Engineer: How does a nanobody grip a surface where aromatic and greasy side chains lie among acidic ones? That is the problem posed by this site on a tetratricopeptide repeat protein from Enterobacter.

The target sequence is: MSAKGLGVEVDYHKAFEFYMKSALRNYAQAQNNVAFCYVSGQGVKKDYSKAMEWYLKAAQQNHAEAQNNIGVMYEKAEGIPQDYAQVMTWYLKAASNGNANAKKNIGNLYYYGKGVPQDYAKAMEWYESIKNTDIYLPE

The starting nanobody is: DVQLVESGGGLVQPGGSLRLSCAASESIAGIKFLAWYRQGPGEQRELVAVIVGNDKTSYADSVKGRFTISRDNAKNMVYLLMSNLRPEDTAVYYCNRARGGPWGQGTQVTVSS

Predicted complex (target, then binder):
Amino acid sequence: MSAKGLGVEVDYHKAFEFYMKSALRNYAQAQNNVAFCYVSGQGVKKDYSKAMEWYLKAAQQNHAEAQNNIGVMYEKAEGIPQDYAQVMTWYLKAASNGNANAKKNIGNLYYYGKGVPQDYAKAMEWYESIKNTDIYLPE
Amino acid sequence: DVQLVESGGGLVQPGGSLRLSCAASESIAGIKFLAWYRQGPGEQRELVAVIVGNDKTSYADSVKGRFTISRDNAKNMVYLLMSNLRPEDTAVYYCNRARGGPWGQGTQVTVSS
Repeated sequence: MSAKGLGVEVDYHKAFEFYMKSALRNYAQAQNNVAFCYVSGQGVKKDYSKAMEWYLKAAQQNHAEAQNNIGVMYEKAEGIPQDYAQVMTWYLKAASNGNANAKKNIGNLYYYGKGVPQDYAKAMEWYESIKNTDIYLPE
Repeated sequence: DVQLVESGGGLVQPGGSLRLSCAASESIAGIKFLAWYRQGPGEQRELVAVIVGNDKTSYADSVKGRFTISRDNAKNMVYLLMSNLRPEDTAVYYCNRARGGPWGQGTQVTVSS
């Protein structure tokens, strides 16, 4: 397994090959990692269509980080048109599976009024739902 | 720990008004999120109003148009002006910073019907 940032040069190609072997064996975390490699172009040529394909495989296994990352792809229009209804749908799935970043992202949708009317009270409810009481508040 | 002490509750008739006060033990000028919550009999505590910075406010749907949150940084006070009160507003009211520390004793508001 290639180590990221542990005092050695990061070898994205080796990391991608490792993730792909595990992803083909239907390991959800590896599928999420493969998708991220395609989003970022790390170890493989950037390809948003393949990224979505691999995120969906992980998300179908209730992988919360993958569900959040699908929401991010819709929010940033990465290979698909921006669609805040889809953003909210995927963030809600991730949040229901305990993903703290998804809860923060939903809070931000309300805080900035993206796809929903701006509502600081609803934003606060979502921020407050994040465990460990560290506040994930916008600046 | 910033300590927040609620006061100003009482018994009021439907349609009446009250102003709740929340006195802080330290300066609130640097606290970005301040809020009022309430807990009715047998209910979970719910957020009713929030003020972000000095002037951005938002309200729960159940109190919109009737309640106004404000802050006075010079006096280290947070206020909740409640108007057109209804029996369902009966609750213990608490102020806190967002995701803040321990809850205070609260102040009881009872709207008789």

Analyst: It has to cover the nonpolar parts without stranding a charge away from water. Every structure and binding effect here is computed, not measured. Numbering runs sequentially along each chain, with no antibody scheme.

The binder's F33, L47, V50, V52, K56 and A98 cover a helical patch made of the target's Y111, Y120, A121 and M124. Binder residues K32, Y37 and S58 add hydrogen bonds. Each variant is compared with the template, meaning the best design so far.

Engineer: Does the K32R variant, in CDR1, show enhanced affinity over the starting template?

Analyst: No, predicted affinity is comparable. Lysine hydrogen-bonds to the backbone of the target's P138 and E139, while arginine, in a different pose, bonds to the backbone of I130. One backbone anchor seems as useful as the other, and the template stays.

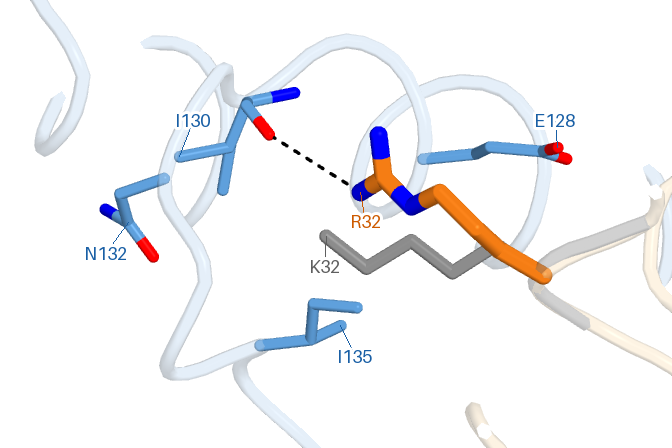
K32R near target E128, I130 and I135, with the old binder laid onto the new pose, the old side chain gray, the new one orange and target residues blue. Only one of the repeated predictions is pictured each time, with dashes for its possible hydrogen bonds; the description keeps to bonds found in a majority of the models.

Engineer: Does S58P, in CDR2, sacrifice binding strength?

Analyst: Yes, predicted strength is sacrificed, so serine stays. It hydrogen-bonds to the target's D119 and to the backbone of Y120 and A121. The proline variant has no reliable placement, perhaps because the rigid ring distorts the binder's backbone or crowds this close approach.

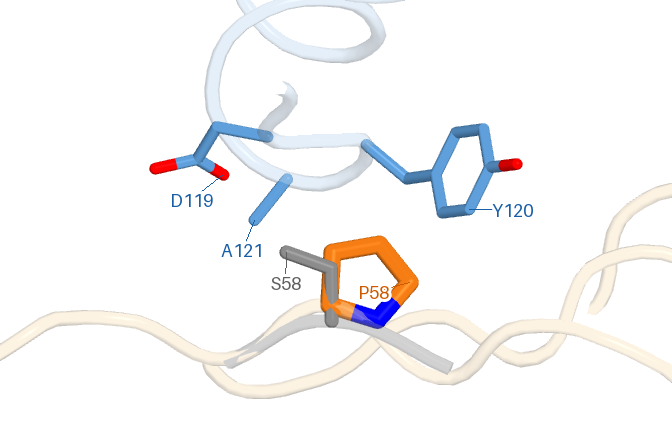
S58P laid onto the earlier pose, beside target D119, Y120 and A121.

Engineer: Characterise the binding outcome of F33I+S58T, in CDR1 and CDR2.

Analyst: Impaired binding is predicted, and the pair is dropped. The binder's F33 lies against target Y111, M124 and L137. Isoleucine gives up that flat ring and threonine adds a methyl beside Y120, but with the complex uncertain, neither can be singled out.

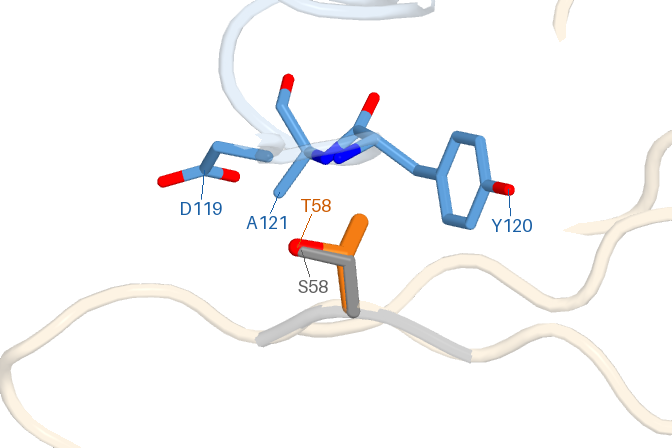
The S58T change laid onto the earlier pose, beside target D119, Y120 and A121.

Engineer: Does K32R+F33L, both in CDR1, enhance affinity?

Analyst: No, modelled affinity is diminished, and the template stands. No dependable arrangement replaces the lysine's backbone bonds and the ring's packing. Since K32R alone is neutral, suspicion falls on the leucine.

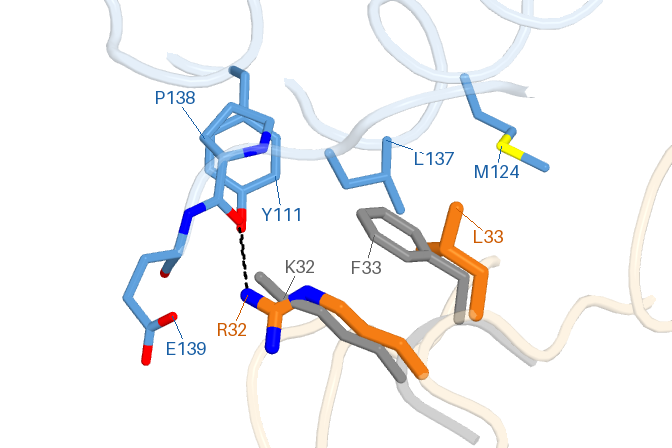
K32R+F33L with target Y111, M124, L137, P138 and E139.

Engineer: Does F33L by itself cost binding strength?

Analyst: Yes, it is predicted to weaken binding, so F33 stays. Leucine is hydrophobic too, yet the variant finds no convincing fit. Spanning the target's Y111, M124 and L137 probably takes a broad aromatic face.

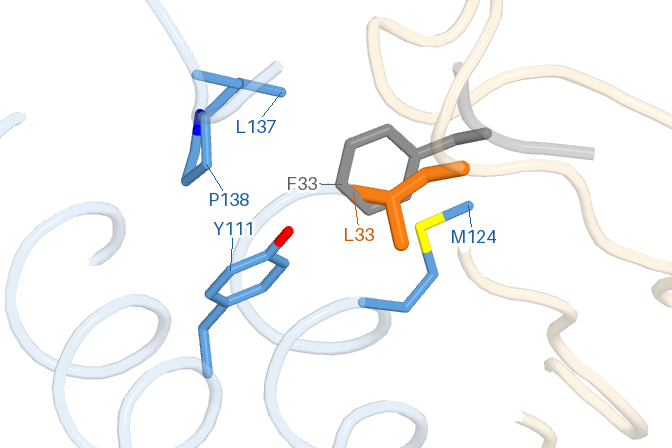
F33L with target Y111, M124, L137 and P138.

Engineer: What is the binding outcome of K56I, in CDR2?

Analyst: Computed binding is impaired, and lysine is kept. It rests against the target's Y120, where its flexible chain can follow the ring while its charge stays wet. Short, branched isoleucine may fit less well, though its variant is too uncertainly placed to show how.

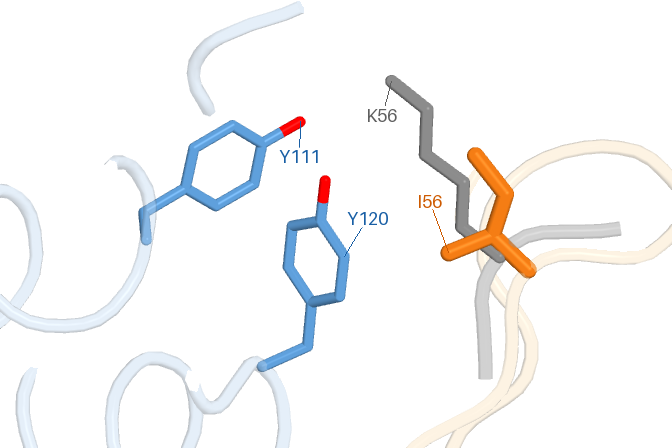
K56I with target Y111 and Y120.

Engineer: Does R99L, in CDR3, raise affinity over the template?

Analyst: No, expected affinity is comparable, so it is not carried forward. Arginine only grazes the target's E128, T133 and I135, whereas leucine settles against E128, I135 and L137. That extra packing may merely offset losing a positive charge near a glutamate.

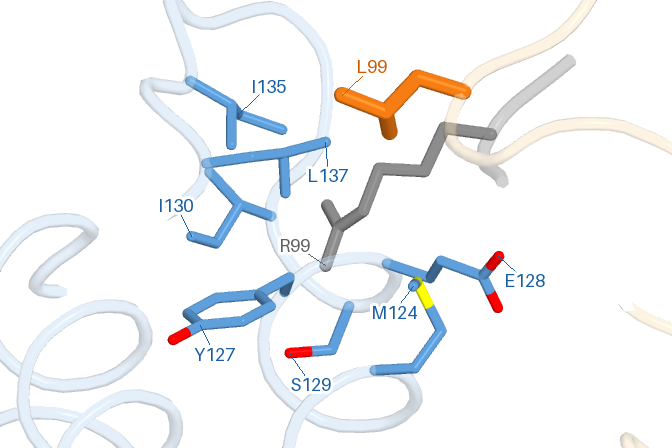
R99L with target Y127, E128, I135 and L137.

Engineer: Does A98E, also in CDR3, sacrifice strength?

Analyst: Yes, predicted strength falls, and the change is discarded. Alanine touches the target's M124, and the glutamate variant has no trustworthy docking. A carboxylate would plausibly be unwelcome against methionine and close to the target's own E128.

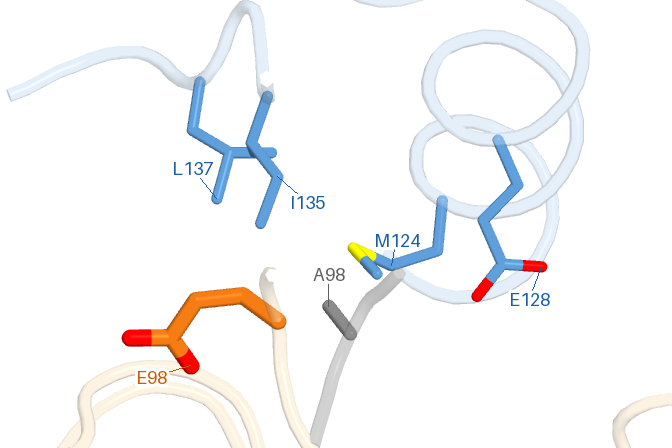
A98E laid onto the earlier pose, beside target M124, E128, I135 and L137.

Engineer: Characterise the outcome of V52I+K56V, both in CDR2.

Analyst: Binding is impaired in the prediction, leaving the template as it is. The binder's V52 nestles against target Y111 and Y120, and K56 adjoins Y120. With no clear structure, I can't separate the changes, although valine at 56 resembles the isoleucine that fares poorly there.

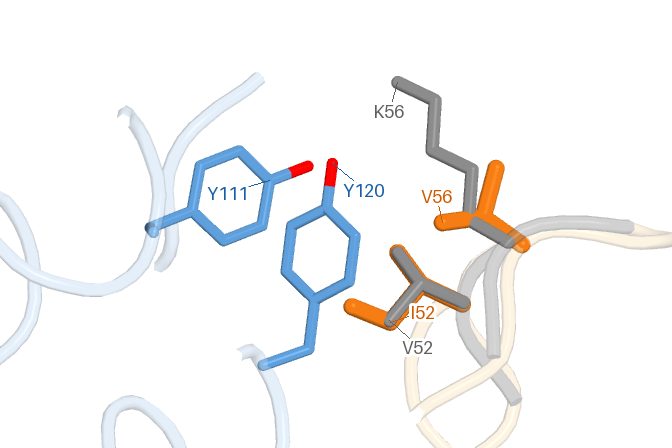
V52I+K56V with target Y111 and Y120.

Engineer: Does the A98G variant bind more tightly than the template?

Analyst: No, predicted affinity is diminished, and alanine remains. Glycine removes the methyl that meets the target's M124, and the binder's position becomes doubtful. Lost nonpolar contact or a floppier CDR3 could explain it.

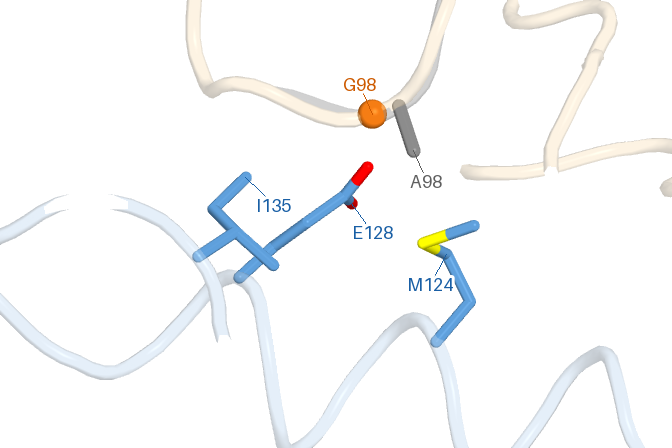
A98G with target M124, E128 and I135.

Engineer: Does R99W give up binding strength?

Analyst: No, predicted strength improves, and this becomes the template. Where arginine hardly engages, tryptophan lies against the target's Y127, E128, T133 and L137. Its backbone hydrogen-bonds to E128, and it also bonds to that residue's backbone. The binder's A98 now reaches E128 too.

The large indole apparently covers enough surface to outweigh some losses: the binder's Y37 lets go of E128, and S58 loses its bonds to D119 and the A121 backbone.

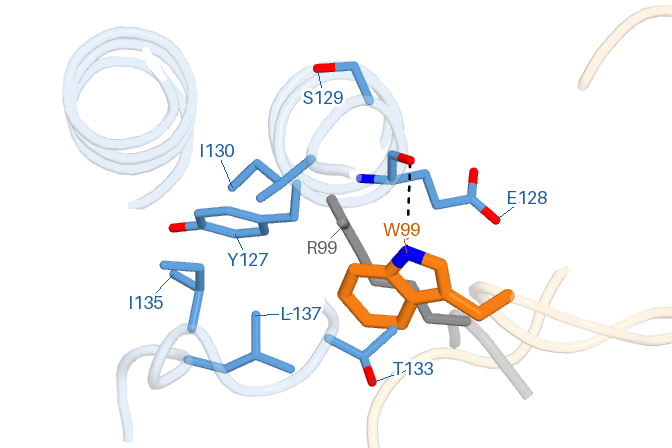
R99W with target Y127, E128, T133 and L137.

Engineer: How does K56H+W99H come out?

Analyst: Binding is predicted to be severely impaired, so both are rejected. Histidine replaces the lysine lying on target Y120 and the indole spread over Y127 and L137, and no credible complex emerges. A small polar ring may serve poorly at either place, but the blame can't be divided.

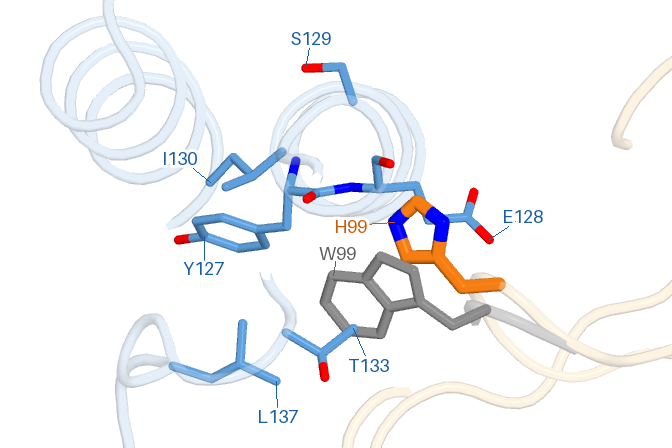
The W99H change laid onto the earlier pose, beside target Y127, E128, T133 and L137.

Engineer: With tryptophan in place, does F33L enhance affinity?

Analyst: No, modelled affinity is greatly diminished, and F33 stays again. Its ring now touches the target's Y127 as well as Y111, M124 and L137, while the leucine variant has no settled fit. The tryptophan seems unable to compensate for this ring.

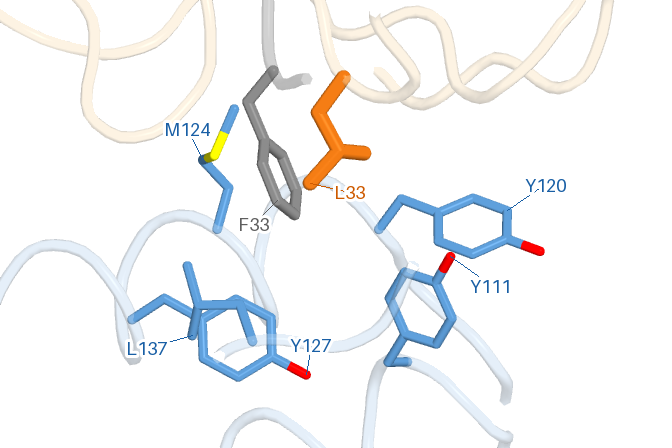
F33L in the tryptophan-bearing binder, with target Y111, M124, Y127 and L137.

Engineer: Does S58G sacrifice binding strength?

Analyst: No, computed strength improves, and glycine joins the template. Serine still touches the target's Y120 and bonds to its backbone, whereas glycine only brushes Y120 and A121. Elsewhere, the binder's framework Y37 regains its bond to E128 and rests against it, and L47 meets M124. The binder's A98 loses its E128 contact, and W99 the bond from its own backbone.

Removing the side chain may let the framework seat better. That also suggests proline's trouble is shape rather than a missing hydroxyl.

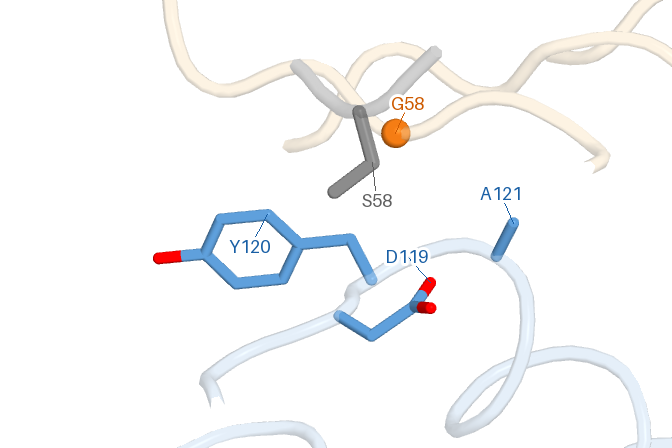
S58G with target D119, Y120 and A121.

Engineer: Characterise the binding outcome of T57A+A98L, in CDR2 and CDR3.

Analyst: Improved binding is predicted, and both are carried forward. Binder position 57 only skims the target's Y120 with either side chain. Leucine at 98 extends alanine's contact with M124 to Y127 and E128, although the binder's F33 loses touch with L137 and W99 with E128. Better nonpolar filling would fit the poor showing of glycine and glutamate at 98, but neither change is tested alone.

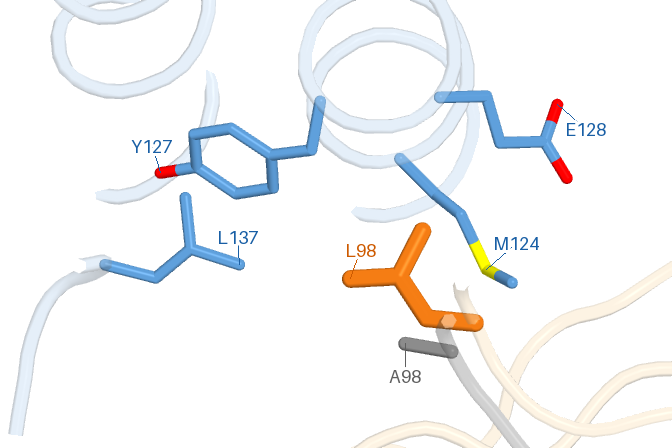
The A98L change with target M124, Y127, E128 and L137.

Engineer: Does K56V+W99Y show enhanced affinity over this template?

Analyst: No, expected affinity is sharply diminished, and the template holds. The binder's W99 now bonds to the target's Y127 backbone and contacts Y127, I130, K131 and L137. Tyrosine may not reproduce that reach, but valine also replaces the lysine on Y120, and the unresolved complex leaves the cause open.

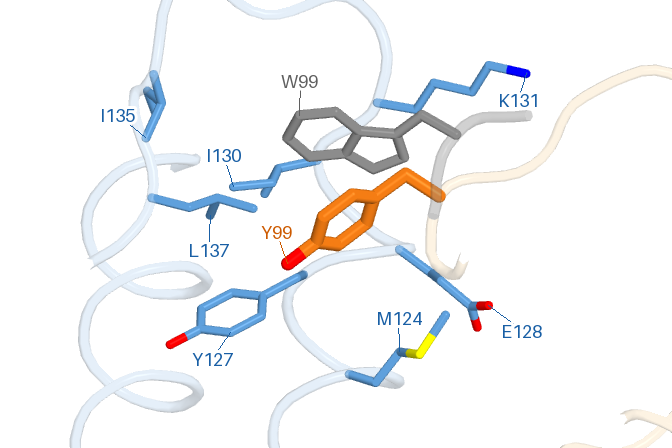
The W99Y change laid onto the earlier pose, beside target Y127, I130, K131 and L137.

Engineer: Does V50Q, in CDR2, sacrifice strength?

Analyst: Yes, a large loss is predicted, so valine stays. It sits against the target's Y120, A121 and M124, and the glutamine variant cannot be placed with assurance. A longer, polar side chain probably crowds this patch and buries an amide without partners.

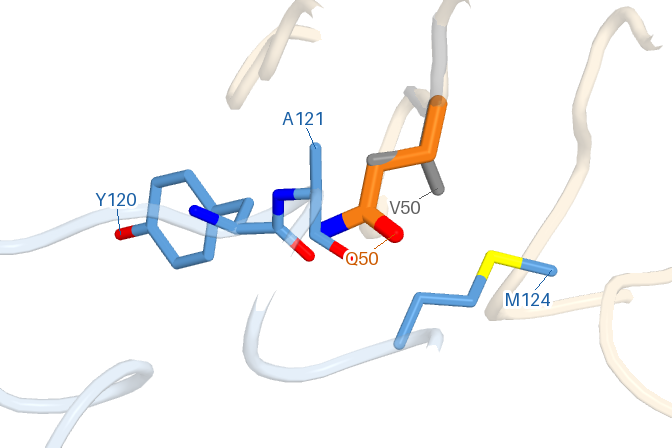
V50Q laid onto the earlier pose, beside target Y120, A121 and M124.

Engineer: Which design comes out best overall?

Analyst: The one carrying T57A+S58G+A98L+R99W, with a confidently modelled interface and far better predicted binding than the start.

Its sequence is: DVQLVESGGGLVQPGGSLRLSCAASESIAGIKFLAWYRQGPGEQRELVAVIVGNDKAGYADSVKGRFTISRDNAKNMVYLLMSNLRPEDTAVYYCNRLWGGPWGQGTQVTVSS

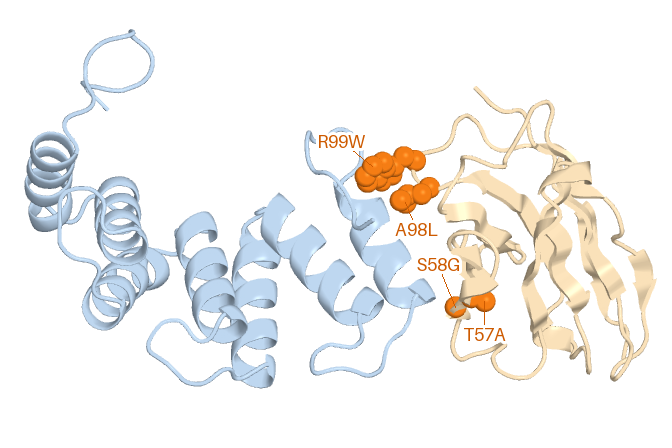
The whole final complex, with the target pale blue, the binder pale orange and side chains that differ from the start as orange spheres.

Engineer: What does this target want from a binder?

Analyst: The predictions favor a close nonpolar cover over the target's Y111, Y120, A121, M124 and Y127. On the binder, that means an aromatic ring at 33, compact valines at 50 and 52, leucine at 47 and 98, and tryptophan at 99 reaching toward L137. Position 58 does best as glycine, and every variant that replaces K56 fares worse.

Polar contacts border that cover in the final model. The binder's Y37 bonds to target E128, K32 to Y111 and the P138 backbone, and the G100 backbone to K131. Framework K64 forms a salt bridge with target D119, though the binder's D61 puts a like charge nearby.

The predictions argue against leucine at 33, glutamine at 50, isoleucine at 56, proline at 58, and glutamate or glycine at 98. They favor hydrophobic side chains shaped to their particular spot, with charges left where water or a partner can reach them.